The surface that the nanobody covered on its target, the His-Xaa-Ser system protein HxsD from Mucilaginibacter sp. OK283, consisted mainly of an α-helix and a neighboring β-strand, where nonpolar side chains lay among acidic ones. All structures and binding outcomes described here were computed, not measured.

Target sequence (possibly one domain of the protein): MNKEEKIYELSGIVLRYLTKKITENLRRLYMDVDFQENNIILTAYFETEPSCIELDLLDDIVTNSMVAIADFSVEARVKLFEDFRYDEKHDDLIFAFFDETEYDYDL

Starting nanobody (VHH) sequence: DVQLVESGGGVVQPGGSLRLSCVASGYITSFRSMGWYRQAPGKEREKVAHIYRRNLFLYADSAKGRFTISRDESKNTVYLQMNSLRPEDTAAYYCRAEDDDTFTDYWGQGTLVTVSS

A model of the two together, with the target as the first chain:
């Protein structure tokens, strides 16, 4: 299995654990895989500083994914969406909250 | 009964690096969060970086890209690797931990970081 196929497989597993864990404050969730360390980094962008409840929901995603992905560790980084750049490179985009300001209406 | 002891502060030139350590004594096995704050003279104390539970890593804008928080659970130790240091990073750096069961805050005594020519 090449790296791209493995990333797809891992993304599909992580995606399963988003159920009931998403609030309006979560704008984007990215995944990056470090194959040298067998570590998965989830990067979560929030619109405003996340509450303790929102952090616990993200921790549930991390923990449940780690149980399901026996060969990899999983961690998350928490950031504010004001710091997000659209030219960032990530292995996959797991979740993006719809943002009407980004929608390209007919010109 | 829980005590946080910081080390690793000192004087360094701009562009340099330091690694801070915070060792928790007393046997609290489940921190809700643990991390670093700093306070420069005449300024309010500000969050730098912390780990929420075990696997969530949070950084203030001022630390982004230059500082890395990590933890060694076997040693009850949290580290702050500070790279590309600037004079504005000069401050007392404090370790903070929050107990998951009691919501009690524990603070270290602080370690001084000075960045100057």
């Amino acid at each position: 299995m090449n790296k791209e196929e493995k990333i797809y497989e891992l993304s599909g597993i992580v995606l399963r654990y988003l159920t009931k864990k998403i609030t309006e404050n979560l704008r984007r969730l990215y995944m990056d895989v470090d194959f040298q360390e067998n570590n998965i980094i989830l990067t979560a962008y929030f619109e405003t500083e996340p509450s303790c409840i929102e952090l616990d929901l993200l921790d549930d995603i991390v923990t449940n994914s780690m149980v399901a992905i026996a060969d990899f560790s999983v961690e998350a980084r928490v950031k504010l969406f004001e710091d997000f750049r659209y030219d960032e490179k990530h292995d996959d985009l797991i979740f993006a909250f719809f943002d009407e300001t980004e929608y390209d209406y007919d010109l | 009964d829980v005590q946080l002891v910081e080390s690793g502060g000192g004087v360094v030139q701009p562009g340099g690096s330091l690694r801070l350590s915070c060792v928790a004594s007393g046997y609290i096995t489940s921190f809700r969060s643990m991390g670093w704050y700093r306070q420069a003279p005449g300024k309010e104390r500000e969050k730098v970086a912390h780990i929420y539970r075990r696997n969530l890593f949070l950084y203030a804008d001022s630390a982004k890209g230059r500082f890395t928080i990590s933890r060694d659970e076997s040693k009850n130790t949290v580290y702050l690797q500070m790279n590309s240091l600037r004079p504005e990073d000069t401050a007392a750096y404090y370790c903070r931990a929050e107990d998951d069961d009691t919501f009690t805050d524990y603070w270290g005594q602080g370690t001084l970081v000075t960045v100057s020519s």

Residues are numbered sequentially along each chain, not by an antibody scheme. The nanobody met the target chiefly through CDR2, its second complementarity-determining region. Each step was made on the working design, the best one up to that point, and compared with it.

## Step 1: Y52L and Y59L

Two CDR2 tyrosines became leucines. Binder Y52 had rested on target L55 and D56 and hydrogen-bonded to D56, while binder Y59 had only grazed target V78.

Predicted binding was much weaker, and the pair was dropped. The variant could not be placed reliably on the target. Leucine lacks both the ring and the hydroxyl that Y52 used, a plausible cause, although the two changes were not separated.

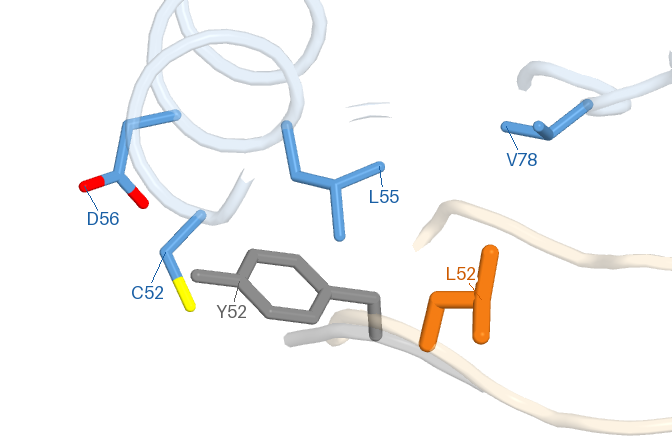
Y52L beside target C52, L55, D56 and V78, with the old side chain gray, the new one orange and target residues blue. Throughout, dashed lines are the polar contacts of just the one model drawn; some don't hold up in repeat predictions, and the text doesn't count them.

## Step 2: L58V

Binder L58, in CDR2, lay against V78 on the target strand and was shortened to valine.

The change was predicted to impair binding, so leucine stayed. Valine still touched target V78, and the contacts offered no clear explanation for the loss.

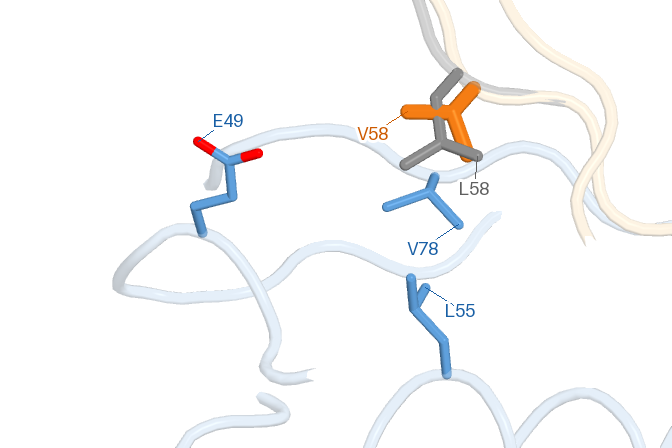
L58V with target E49, L55 and V78.

## Step 3: R53N

Asparagine replaced CDR2 residue R53, which had formed a salt bridge with target D56 and leaned on target D59.

This was predicted to destabilize the complex severely and was not kept. No dependable binding mode emerged. Asparagine is short and neutral, so it probably could neither reach these helix aspartates nor offset their charge.

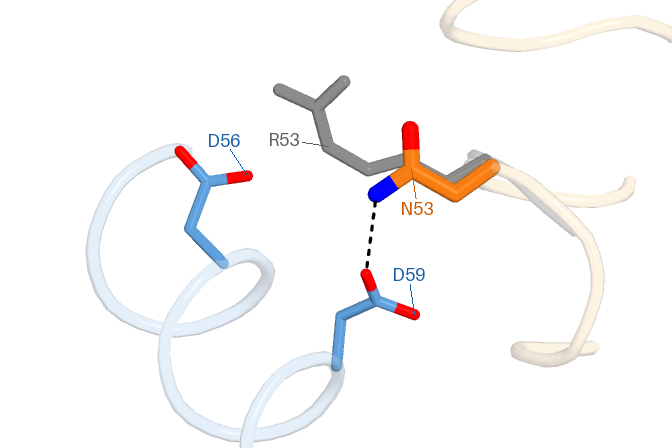
R53N with target D56 and D59.

## Step 4: N55E

Binder N55, also in CDR2, sat against target V62 and E75, with its backbone hydrogen-bonded to that of target A76. It was changed to glutamate.

Predicted binding fell sharply, and asparagine was retained. The variant's position on the target was uncertain, but a carboxylate here would probably be repelled by target E75 and poorly solvated beside the nonpolar V62.

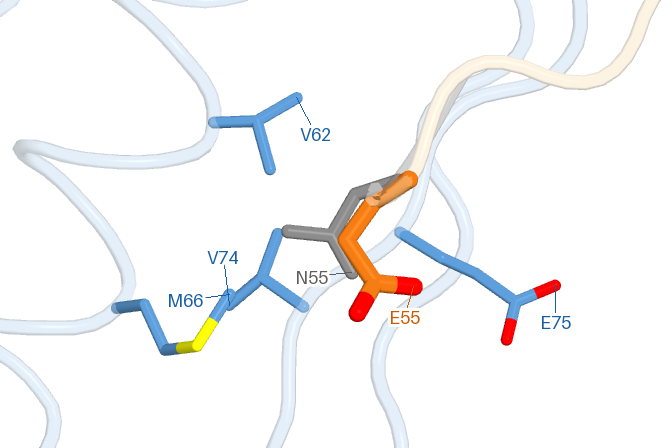
N55E with target V62, M66, V74 and E75.

## Step 5: F57D

Aspartate was substituted for binder F57. The ring of this CDR2 residue had covered target E75, and its backbone had paired with target A76 and V78, as adjacent strands do in a β-sheet.

The substitution was predicted to impair binding greatly and was discarded. It yielded no trustworthy pose. Aspartate would remove the ring's packing and put a negative charge beside target E75, and it is also a poor strand former.

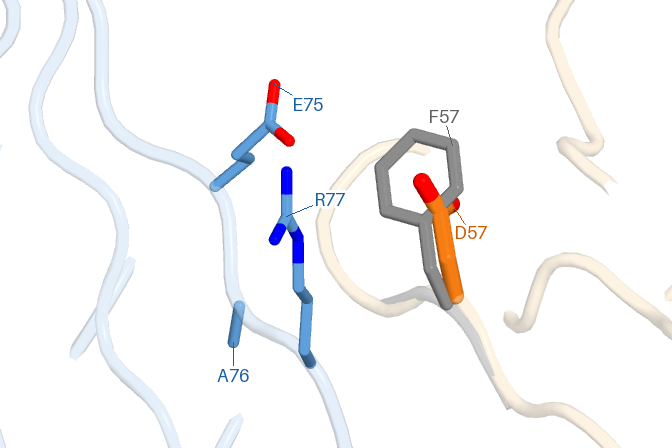
F57D, laid onto the earlier design's pose, with target E75, A76 and R77.

## Step 6: L58T

Binder L58, the neighbor of target V78, was next changed to threonine.

Predicted binding was far weaker, and the working design stood. The model found no convincing placement. Threonine is shaped like valine but has a hydroxyl in place of one methyl group, so its larger penalty relative to step 2 suggested that polarity was unwelcome beside target V78.

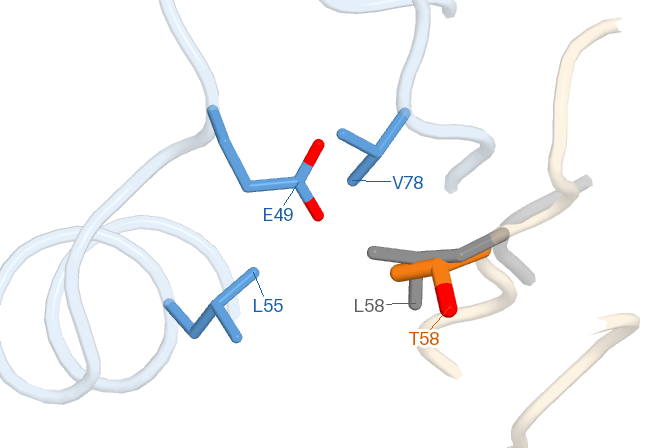
L58T with target E49, L55 and V78.

## Step 7: Y52F

Phenylalanine at binder position 52 removed only the hydroxyl of the tyrosine, which had hydrogen-bonded to target D56 while the ring lay on L55 and D56.

The change was predicted to destabilize the complex and was set aside. The ring still met both target residues, but the hydrogen bond was gone, making that bond the likely source of the difference.

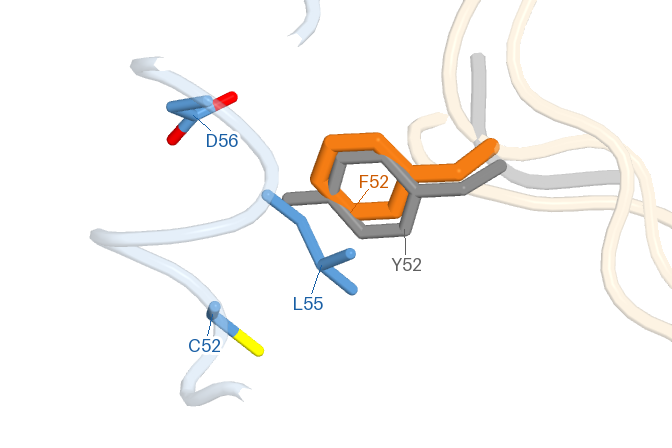
Y52F with target C52, L55 and D56.

## Step 8: L56E and L58I

Binder L56 reached between the target's helix and strand, touching L55, L58 and D59 on the former and A76 and V78 on the latter. It became glutamate, while binder L58, against target V78, became isoleucine.

Together they were predicted to impair binding severely, and neither was kept. No reliable complex was obtained. Burying a charge in a mostly nonpolar groove, close to target D59, seemed the likelier problem, but the isoleucine may have contributed.

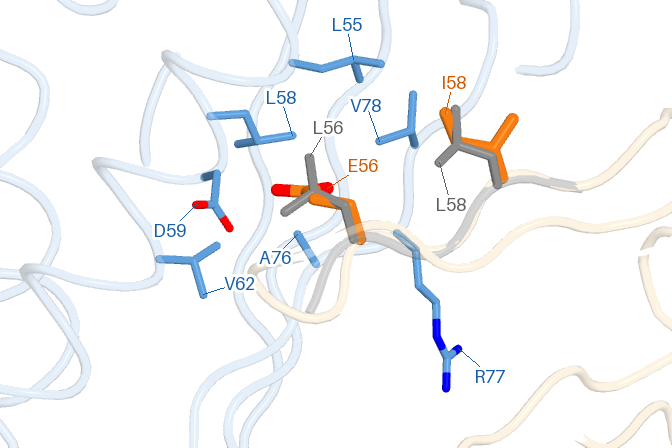
L56E and L58I, laid onto the earlier design's pose, with target residues including L55, L58, D59, A76 and V78.

## Step 9: Y52A

Binder Y52 was cut back to alanine, removing the ring that lay on target L55 and D56 along with the hydroxyl that bonded to D56.

Predicted binding was much weaker, so tyrosine remained. The pose was left unresolved. Because the loss exceeded that with phenylalanine, the ring's packing appeared to matter in addition to the hydrogen bond.

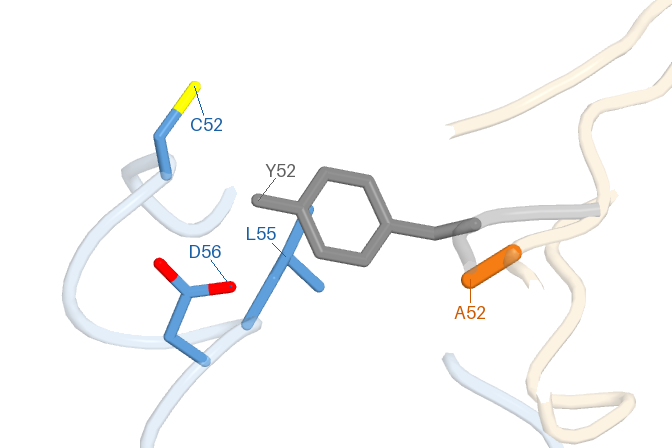
Y52A, laid onto the earlier design's pose, with target C52, L55 and D56.

## Step 10: Y52R and N55K

Positive charges were introduced at binder Y52, which contacted target L55 and D56, and at binder N55, which contacted target V62, E75 and the A76 backbone.

The pair was predicted to destabilize the complex strongly and was abandoned. The variant had no well-defined placement, despite the acidic target residues near both sites. Opposite charge may not have compensated for poorer packing on the nonpolar neighbors, although neither change was tested alone.

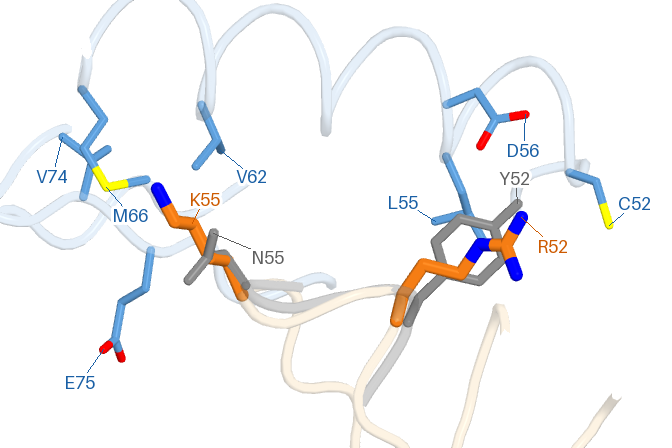
Y52R and N55K, laid onto the earlier design's pose, with target residues including L55, D56, V62 and E75.

## Step 11: L58F and Y59N

Binder L58, which lay on target V78, became phenylalanine, and binder Y59, which brushed the same valine, became asparagine.

Predicted binding was essentially unchanged, and the starting sequence remained the working design. Binder F58 packed on target V78, and binder N59 still made only glancing contact. Either both changes were tolerated or their effects canceled.

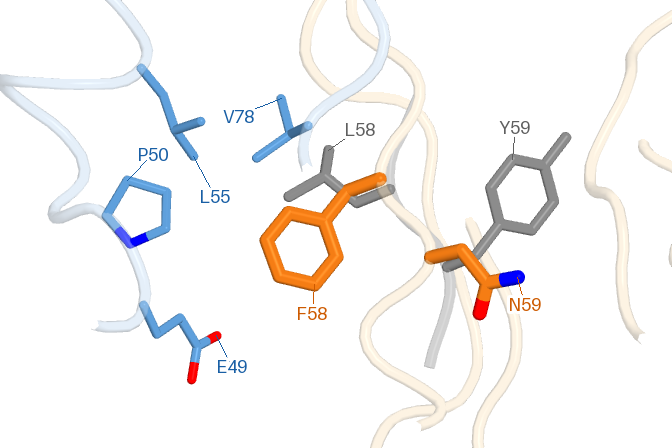
L58F and Y59N with target E49, P50, L55 and V78.

## Step 12: Y59D

Binder Y59, with its marginal contact to target V78, was changed to aspartate on its own.

This was predicted to improve binding, and the variant became the working design. The new aspartate had no persistent contact with the target, so direct interactions did not explain the gain. Removing the bulky ring may have altered how this end of CDR2 could settle.

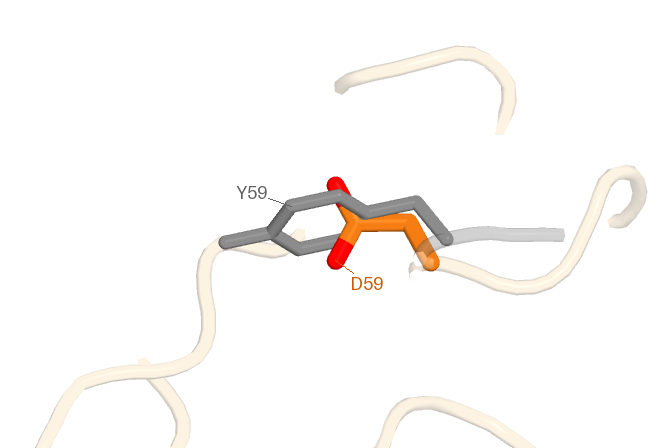
Y59D, with no target residue close enough to be drawn.

## Step 13: L58V

The change from step 2 was repeated, now with aspartate at binder position 59. In this background, binder L58 touched target L55 as well as V78.

Predicted binding was far stronger, and L58V was carried forward with Y59D. Valine itself packed only on target V78, but its surroundings changed. Binder D59 gained a backbone-to-backbone hydrogen bond with target V78, and framework residue D61 gained a hydrogen bond involving backbone with target E49 while losing its unfavorable proximity to target D83.

The smaller, strand-favoring valine probably let the pairing between the chains extend. Since the backgrounds in steps 2 and 13 differed only at binder position 59, the value of L58V depended on that neighbor.

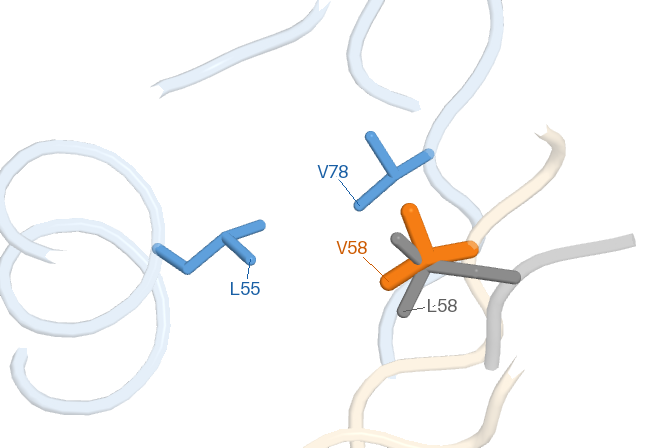
L58V with target L55 and V78.

## Step 14: S30K and D105V

Binder S30 in CDR1 became lysine, and binder D105 in CDR3 became valine. Neither original residue had lasting contact with the target.

Predicted binding stayed about the same, and the changes were not adopted. The new side chains also stayed clear of the target, consistent with both positions lying outside the interface.

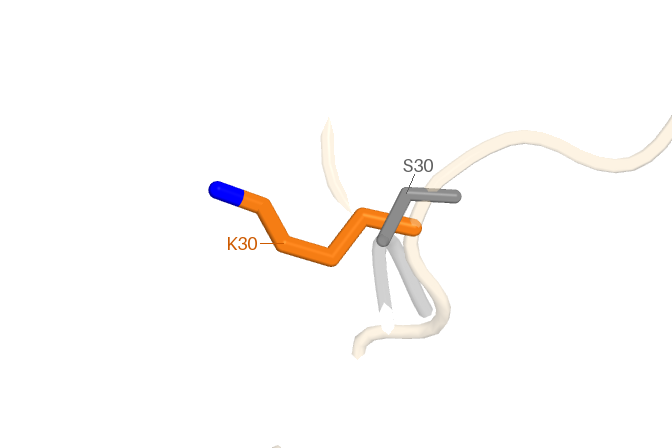
S30K, with no target residue near enough to appear.

## Step 15: Y52W and N55F

Tryptophan replaced binder Y52, which lay on target L55 and D56 and hydrogen-bonded to D56. Phenylalanine replaced binder N55, which touched target V62 and E75 and paired with the A76 backbone.

The combination was predicted to stabilize the complex, and both changes entered the working design. Binder W52 kept the tyrosine's contacts, including a hydrogen bond to target D56, and also reached target C52. Binder F55 preserved the backbone bond and gave up target E75 to lie along V62, T63 and M66. Both rings covered more of the helix, a likely reason for the gain, but their separate contributions were unknown.

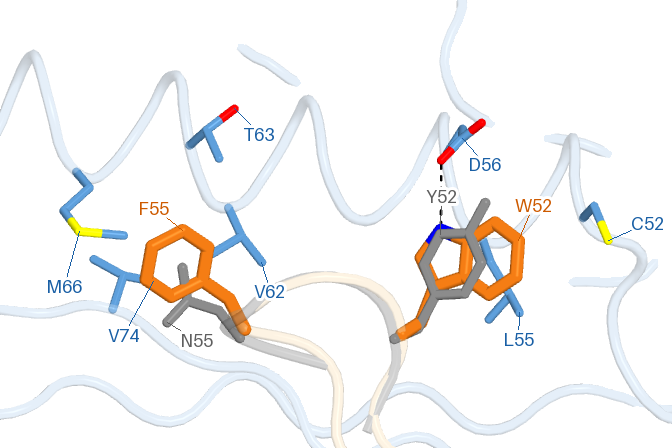
Y52W and N55F with target residues including C52, L55, D56, V62, T63 and M66.

## Step 16: V58A

Binder V58, by now in contact with target L55 and V78, was trimmed to alanine.

The change was predicted to impair binding greatly, so valine stayed. Alanine made no stable contact with the target. Also lost were the hydrogen bonds from binder D59 to target V78 and from binder D61 to target E49, along with a salt bridge between framework K64 and target E82. Valine's packing apparently anchored this whole end of the interface.

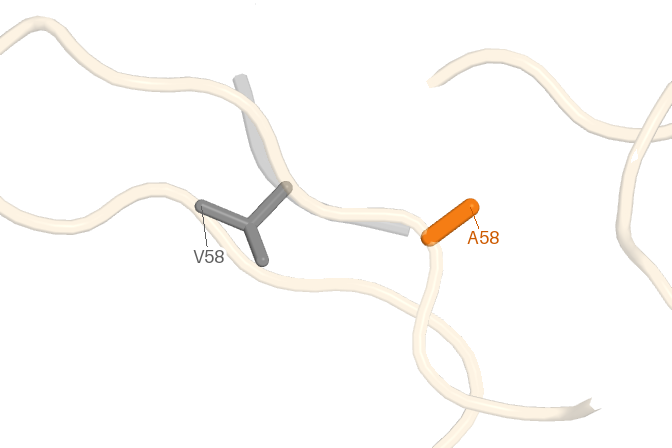
V58A, with the old binder laid onto the new pose and no target residue close enough to be drawn.

## Step 17: L56I and F57D

Binder L56, seated between the target helix and strand, became isoleucine. Binder F57, which covered target E75 and paired with the strand backbone, became aspartate.

Predicted binding dropped steeply, and both changes were rejected. Binder I56 still touched target L58 and D59 but no longer L55, A76 or V78. Binder D57 kept the backbone pairing but brought its charge close to target E75. Target E49 lost its hydrogen bond with binder D61 and formed a salt bridge with binder K47 instead. F57D had been damaging alone in step 5, so the cost of isoleucine's poorer fit could not be judged.

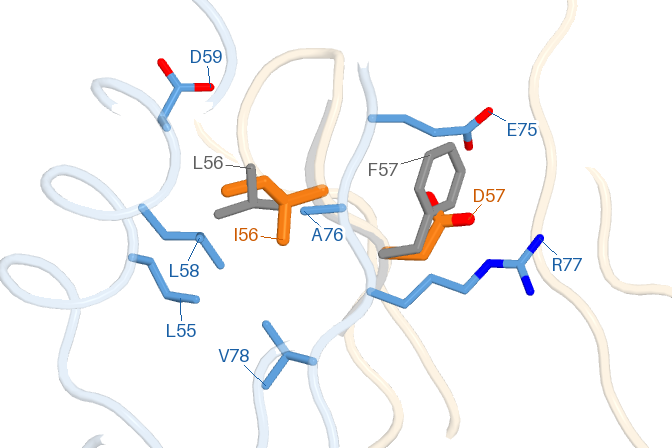
L56I and F57D with target residues including L55, L58, D59, E75, A76 and V78.

## Step 18: W52M and L56M

Methionine replaced both binder W52, which lay on target C52, L55 and D56 and hydrogen-bonded to D56, and binder L56, which occupied the groove between helix and strand.

The two changes were predicted to destabilize the complex markedly and were not kept. No credible pose was found. Methionine offers neither a ring nor a donor for target D56, and it may also have been too flexible for the groove, but the effects were not separable.

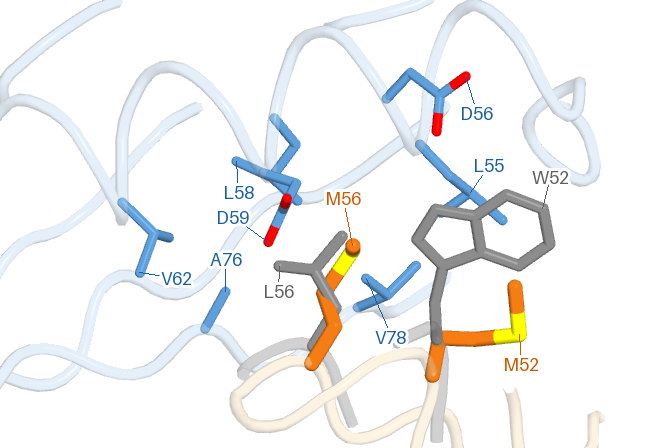
W52M and L56M with target residues including L55, D56, L58, D59, A76 and V78.

## The final design and the target's preferences

The best design was that of step 15, carrying Y52W, N55F, L58V and Y59D. Its interface was modelled with confidence, and its predicted binding was far stronger than that of the starting nanobody.

Final sequence: DVQLVESGGGVVQPGGSLRLSCVASGYITSFRSMGWYRQAPGKEREKVAHIWRRFLFVDADSAKGRFTISRDESKNTVYLQMNSLRPEDTAAYYCRAEDDDTFTDYWGQGTLVTVSS

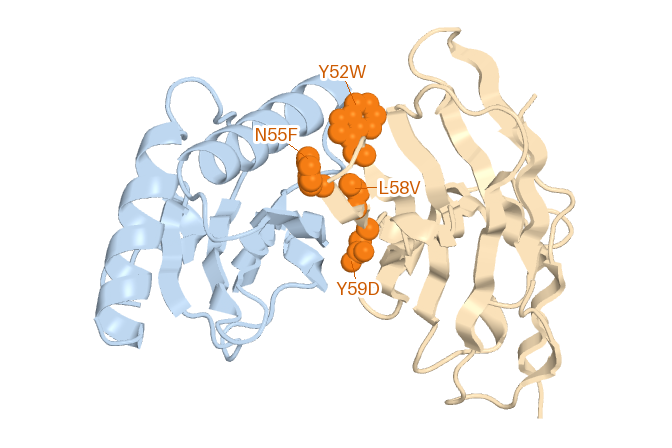
The whole final complex, with the target pale blue, the binder pale orange and side chains that differ from the start shown as orange spheres.

The predictions favor a CDR2 that pairs its backbone with target A76 and V78, through binder positions 55, 57 and 59, while laying side chains on the adjacent helix. At binder position 52 they favor an aromatic ring that can donate a hydrogen bond to target D56, and at 53 an arginine that forms a salt bridge with the same aspartate. Phenylalanine at 55 suits the patch of target V62, T63 and M66, although it was tested only with W52. Leucine at 56 fits the groove, with the caveat that every replacement came with a second change, and phenylalanine at 57 covers target E75.

Binder position 58 is predicted to need a nonpolar side chain larger than alanine against target V78, with valine favored when position 59 is aspartate and disfavored when it is tyrosine. Framework D61 and K64 add modelled contacts at the edge but were never varied. The predictions argue against acidic side chains at binder positions 55 and 57, and probably 56, against a polar one at 58, and against giving up either the ring at 52 or the arginine at 53.